# Nanobody variants against a lactoylglutathione lyase family enzyme

The target is a catechol 2,3-dioxygenase-like lactoylglutathione lyase family enzyme from Actinomycetota.

Target sequence: MNVTHVGLPVRDAERSVAFYASHFGFDPATATTHDDGTVIVRNRDAFDLALHPDAGVAAPLHPFLHVGFRLTDADAVRAVLADLRAAGAEIVEEWDEPGYVALKCADPDGHRVEVYWEP

Starting nanobody, numbered sequentially rather than by an antibody scheme: EVQLVESGGGLVQAGGSLRLSCAASGFTFSRSAMYWYRQAPGKQRVVVASIIASSGTAYSNSVKGRFTISRDNAKNTVYLQMNSLKPEDTAVYYCARIKRQGRSASLHWGQGTQVTVSS

All structures and outcomes here are computed predictions, untested by experiment.

1. The Tyr35 to Asn variant is predicted to bind far less tightly than the reference (the best design so far, here the starting nanobody). In CDR1, Tyr35 rests against target Pro63 and hydrogen-bonds to target Arg112. The variant has no reliable bound structure, but Asn is probably too short to do both jobs. Tyr35 stays.

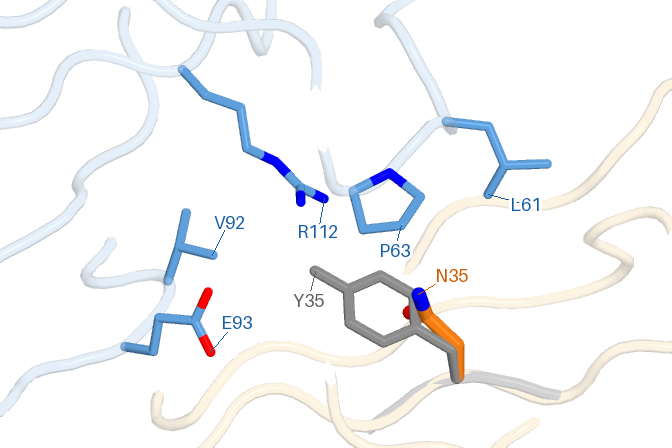
Tyr35 to Asn, overlaid on the reference pose near target Pro63 and Arg112, with the old side chain gray, the new one orange and target residues blue. In every panel, a dashed line is a polar contact in that particular model; the discussion ignores those that don't recur across predictions.

2. Tyr35 to Ser: predicted binding deteriorates sharply versus the reference. The nanobody again cannot be placed with confidence. Ser keeps a hydroxyl but lacks the ring that meets target Pro63 and carries that hydroxyl out to target Arg112, which suggests that polarity alone is insufficient. The reference is unchanged.

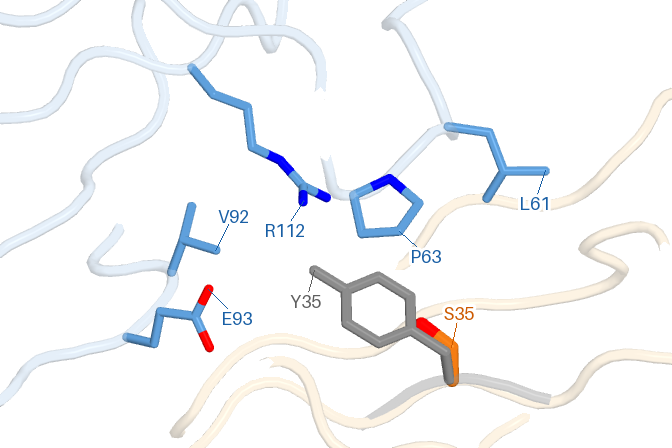
Tyr35 to Ser, overlaid on the reference pose near target Leu61, Pro63 and Arg112.

3. Applied together, Ser50 to Asn and Ile98 to Lys are predicted to be highly detrimental to binding. In the reference, Ser50 in CDR2 only grazes target Leu61 and Arg112, while Ile98 in CDR3 lies against target Pro63. No dependable pose emerges for the variant. A charge at that nonpolar contact is a plausible cause, but the two effects cannot be separated, and neither replacement is kept.

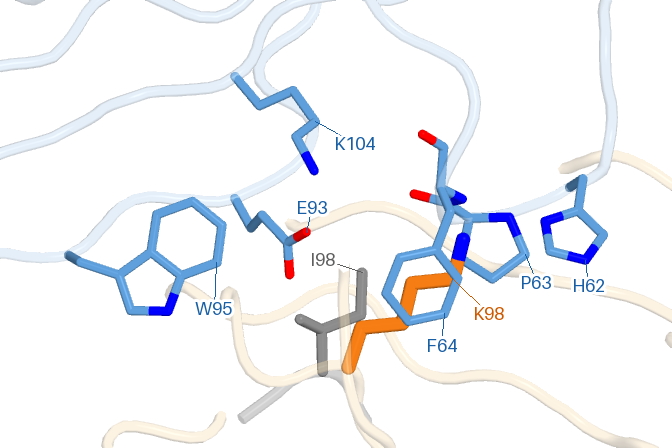
Ile98 to Lys, overlaid on the reference pose near target Pro63, Phe64, Trp95 and Lys104.

4. The Arg31 to Glu variant's affinity is estimated to be much lower than that of the reference. Arg31 in CDR1 lies along target Glu94, forming both a salt bridge and a hydrogen bond between the backbones. The variant's placement is uncertain, but reversing the charge presumably turns attraction into repulsion. Arg31 stays.

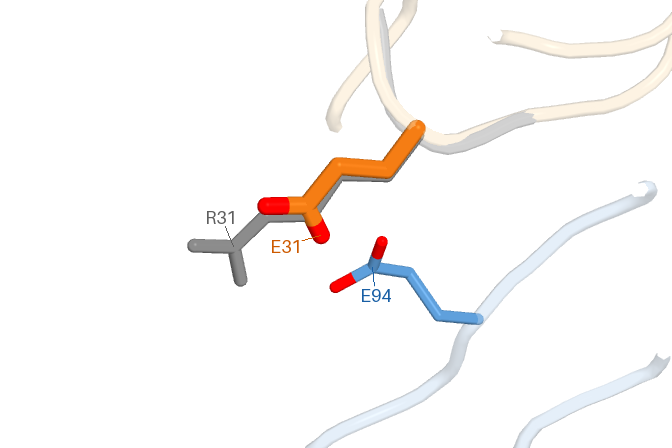
Arg31 to Glu, overlaid on the reference pose beside target Glu94.

5. Arg31 to Thr leaves the nanobody's modelled hold on the target much looser. This variant also lacks a trustworthy pose and is dropped. Since Thr is neutral, repulsion cannot explain both losses at this position. The likelier common cause is removal of the long, positive side chain that pairs with target Glu94.

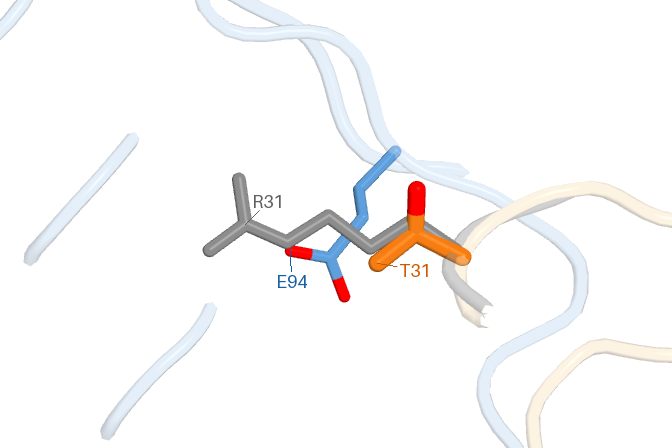
Arg31 to Thr beside target Glu94.

6. For Arg100 to Lys with Ala105 to Gly, the computed verdict is a gain. At CDR3 position 100, Lys preserves the packing against target Trp95 and the salt bridge to target Glu114, although it gives up target Tyr100 and sits near the like charge of target Lys104. Binder Arg103 now takes up contact with target Tyr100. Gly105 merely brushes target Phe64, where Ala made a fuller contact. The loop may settle better with two smaller residues, but neither can be credited alone. This variant becomes the reference.

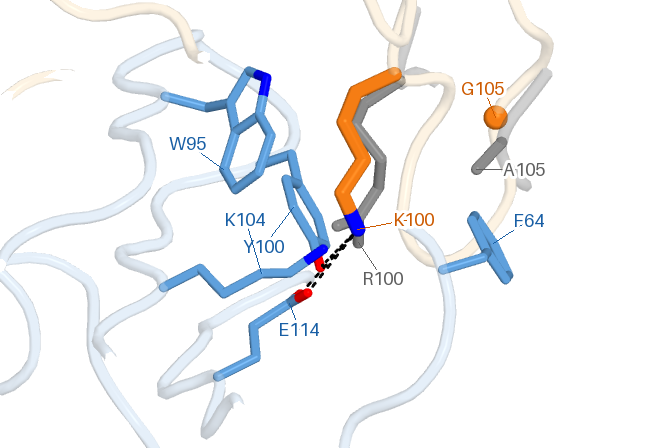
Arg100 to Lys and Ala105 to Gly with target Phe64, Trp95, Tyr100, Lys104 and Glu114.

7. The Ser54 to Thr variant is predicted to bind more tightly than the reference. Ser54 in CDR2 sits against target Glu90 and Ile91 and hydrogen-bonds to the Ile91 backbone through both its main chain and its side chain. Thr keeps the Ile91 interactions and adds a hydrogen bond to Glu90. Its extra methyl may hold the hydroxyl in a useful orientation. Thr54 is carried forward.

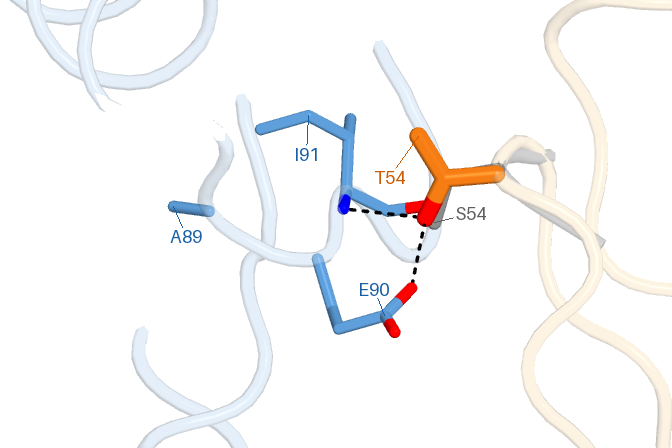
Ser54 to Thr with target Ala89, Glu90 and Ile91.

8. Ser50 to Gln with Arg103 to Ser: modelled binding falls far below that of the reference. Gln50 gains a hydrogen bond to target Arg112, while binder Tyr35 loses its own. Arg103 in CDR3 lies against target Tyr100, Tyr116 and Glu118 and forms a salt bridge with the last, whereas Ser offers only hydrogen bonds to Glu118. Elsewhere, target Trp95 trades its contact with binder Lys100 for contacts with Ile98 and Lys99, and binder Ile52 leaves target Ile91. The new bonds apparently do not repay these losses, and the pair is dropped.

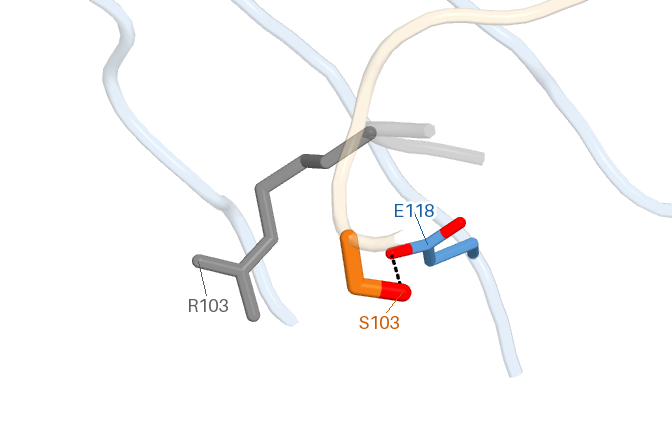
Arg103 to Ser beside target Glu118, with the reference nanobody overlaid on the variant's pose.

9. Gly102 to Trp is predicted to be detrimental to binding. Gly102 in CDR3 has only marginal contact with target Tyr100, and Trp adds packing against target Tyr116. However, binder Ile98 loses target Phe64, and binder Lys100 loses its salt bridge to target Glu114 along with its proximity to target Lys104. The large ring seems to shift the loop at a cost greater than its contact is worth. Gly102 stays.

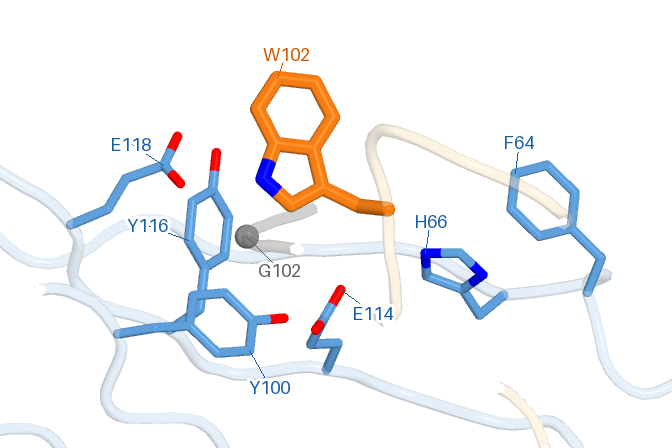
Gly102 to Trp near target Tyr100, Glu114 and Tyr116, with the reference nanobody overlaid on the variant's pose.

10. With Thr54 to Ser and Arg103 to Ile, affinity is estimated to be far lower than that of the reference. Ser54 bonds to target Glu90 but no longer holds target Ile91. Ile103 scarcely reaches target Tyr116 and cannot pair with target Glu118. The binder also loses contacts from Ala33 to target Val92, Tyr35 to target Arg112 and Ile52 to target Ile91. A new salt bridge from binder Arg97 to target Glu97 and new contacts from binder Ile98 to target Trp95 do not appear to compensate. Variant 7 suggests that Ser54 bears some of the cost. Neither replacement is kept.

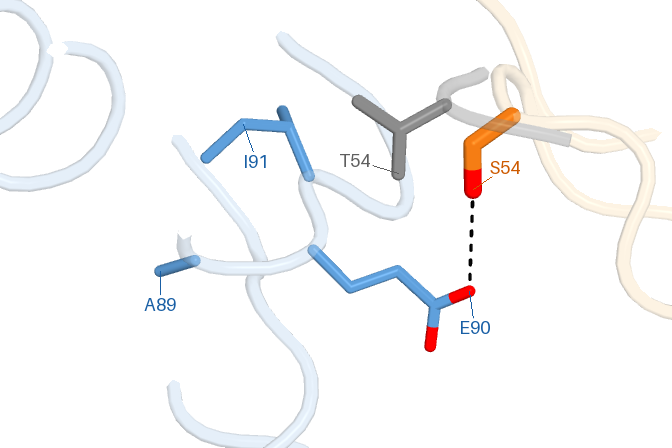
Thr54 to Ser with target Ala89, Glu90 and Ile91.

11. Tyr35 to Phe with Arg103 to Leu leaves the predicted hold on the target far looser. No convincing complex is obtained, so the explanation rests on the old contacts. Phe lacks the hydroxyl that bonds to target Arg112, and Leu lacks the charge that pairs with target Glu118. Either loss could matter, and the reference stands.

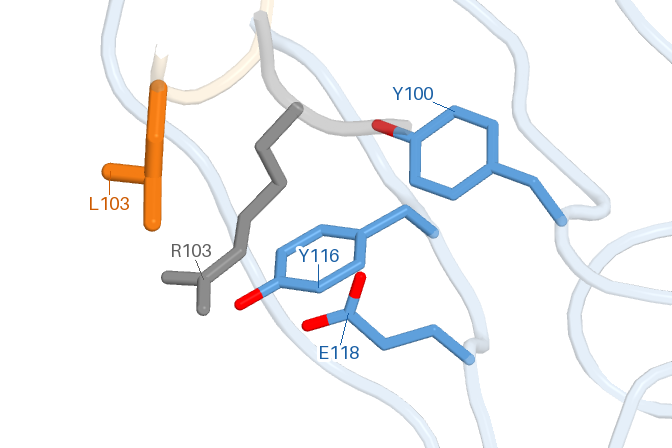
Arg103 to Leu, overlaid on the reference pose near target Tyr100, Tyr116 and Glu118.

12. The variant combining Gly56 to Ala and Tyr59 to Trp is expected to bind much less tightly than the reference. The original CDR2 residues only skim target Glu90 and Leu61, respectively, and the variant's pose is unresolved, so the contacts do not explain the loss. Both replacements are set aside.

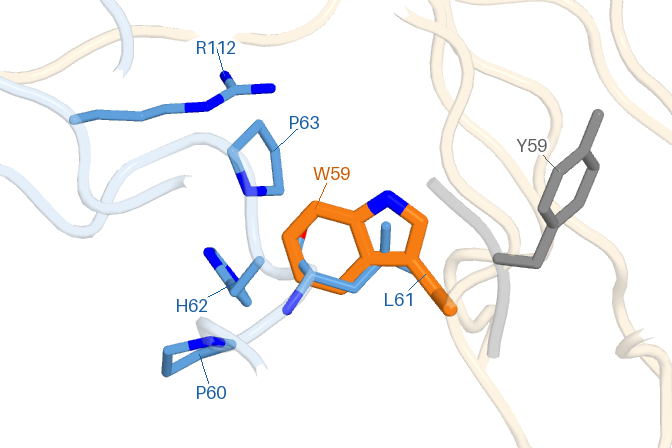
Tyr59 to Trp, overlaid on the reference pose near target Pro60, Leu61 and His62.

13. Arg31 to Glu, now on the updated reference: predicted binding again deteriorates steeply. Here Arg31 keeps its interactions with target Glu94 but also lies near target Arg85, a like charge that might seem to favor Glu. The variant has no well-defined pose, and the result suggests that pairing with Glu94 matters more than relieving that repulsion. Arg31 is retained.

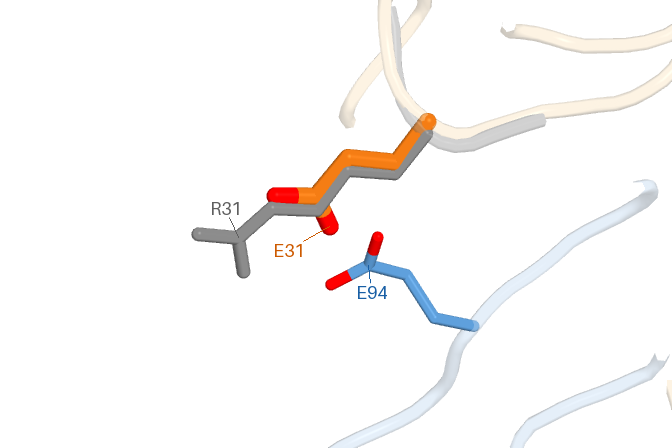
Arg31 to Glu, overlaid on the reference pose next to target Glu94.

14. Thr54 to Ile is predicted to be strongly detrimental to binding. Thr54 hydrogen-bonds to target Glu90 and to the backbone of target Ile91. Ile is also branched at the beta carbon, but it is larger and has no hydroxyl. Although the variant cannot be positioned reliably, the comparison with Ser and Thr points to a site suited to a small hydrogen-bonding side chain. Thr54 stays.

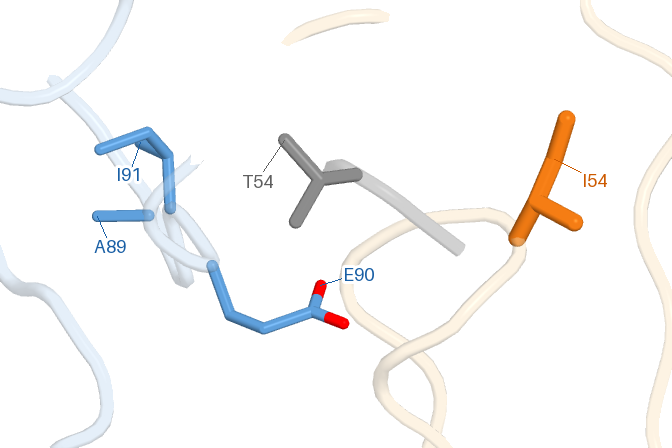
Thr54 to Ile, overlaid on the reference pose near target Ala89, Glu90 and Ile91.

15. The Gly105 to Arg variant's affinity is estimated to be far below that of the reference. Gly105 makes only glancing contact with target Phe64, and the variant yields no credible bound arrangement. A long, charged side chain may fit poorly beside this nonpolar patch, or it may distort CDR3. Gly105 stays.

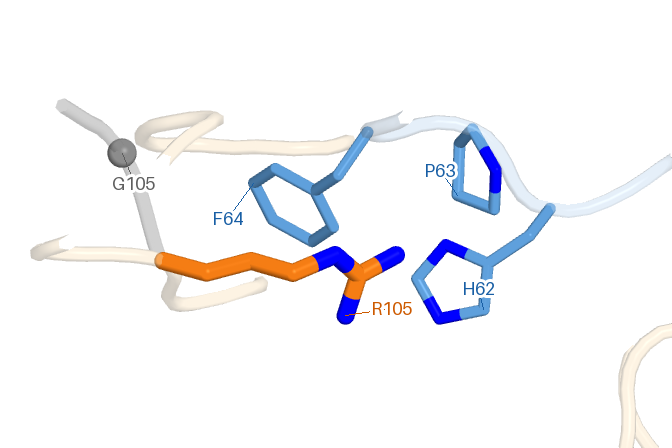
Gly105 to Arg, overlaid on the reference pose near target His62, Pro63 and Phe64.

16. Ile52 to Thr leaves the modelled hold on the target tighter than in the reference. Ile52 in CDR2 rests against target Glu90, Ile91 and Val92. Thr gives up Ile91, keeps the other two contacts and adds a hydrogen bond to Glu90, which also gains one from the backbone of binder Gly56. A hydroxyl probably suits the neighboring carboxylate better than a purely hydrocarbon side chain does. Thr52 joins the reference.

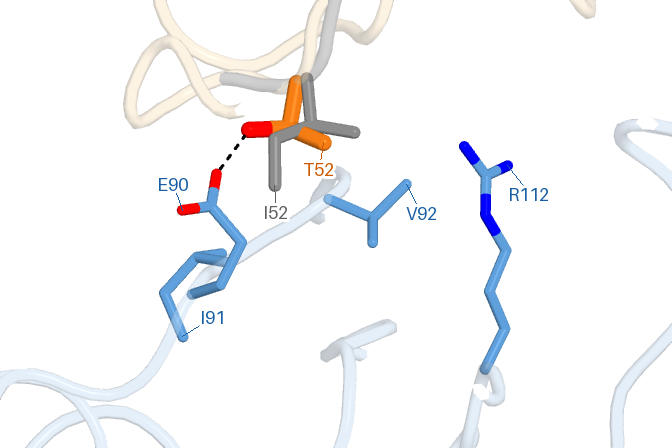
Ile52 to Thr with target Glu90, Ile91, Val92 and Arg112.

17. For Gly56 to Tyr with Gly105 to Phe, the computed verdict is a large loss. Tyr56 leans on target Glu90 but forfeits the backbone hydrogen bond, while Phe105 gains contact with target His62, Pro63 and Phe64. As in variant 9, binder Ile98 loses target Phe64 and binder Lys100 loses its salt bridge to target Glu114. Added bulk again seems to displace more useful interactions, though each replacement's share is unknown. Neither is kept.

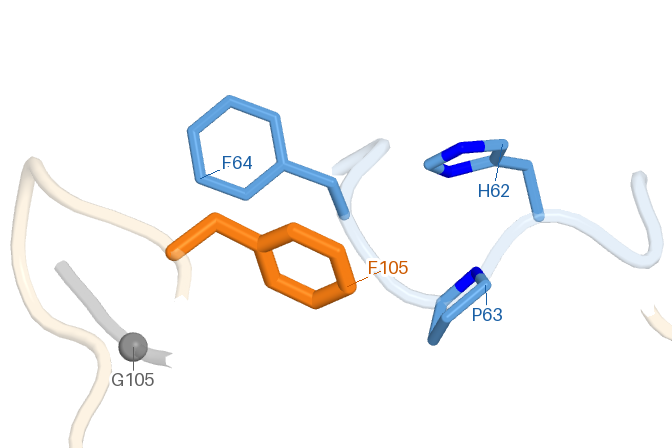
Gly105 to Phe with target His62, Pro63 and Phe64.

The best design overall is variant 16, which carries Ile52 to Thr, Ser54 to Thr, Arg100 to Lys and Ala105 to Gly. It is predicted to bind far better than the starting nanobody, and its interface is modelled with confidence.

Final sequence: EVQLVESGGGLVQAGGSLRLSCAASGFTFSRSAMYWYRQAPGKQRVVVASITATSGTAYSNSVKGRFTISRDNAKNTVYLQMNSLKPEDTAVYYCARIKKQGRSGSLHWGQGTQVTVSS

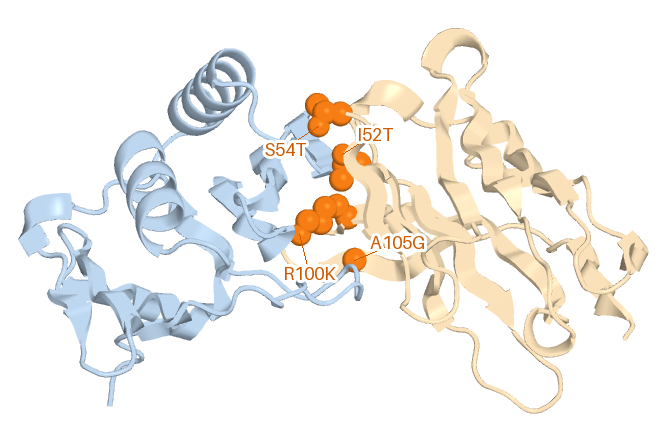
The final complex, with the target pale blue, the nanobody pale orange and the side chains that differ from the start as orange spheres.

Against this target, the predictions favor a binder that pairs its backbone with target Ile91, Val92 and Glu94 and complements the exposed acids. Binder Arg31, Lys100 and Arg103 supply long, positive side chains for target Glu94, Glu114 and Glu118, respectively, although the evidence at positions 100 and 103 comes only from paired replacements. Beside target Glu90 and Ile91, the small, hydroxyl-bearing Thr is preferred at binder positions 52 and 54. Binder Tyr35 offers a ring to target Pro63 and a hydroxyl to target Arg112, while binder Val47, Ile98 and Leu107 cover the nonpolar patch of target Leu61, Pro63 and Phe64.

The predictions disfavor removing or reversing the charge at binder position 31, shortening Tyr35, and placing Ile at position 54. They also argue against enlarging the binder's glycines at 102 and 105, and less directly at 56, since extra packing there can come at the expense of existing hydrogen bonds and salt bridges.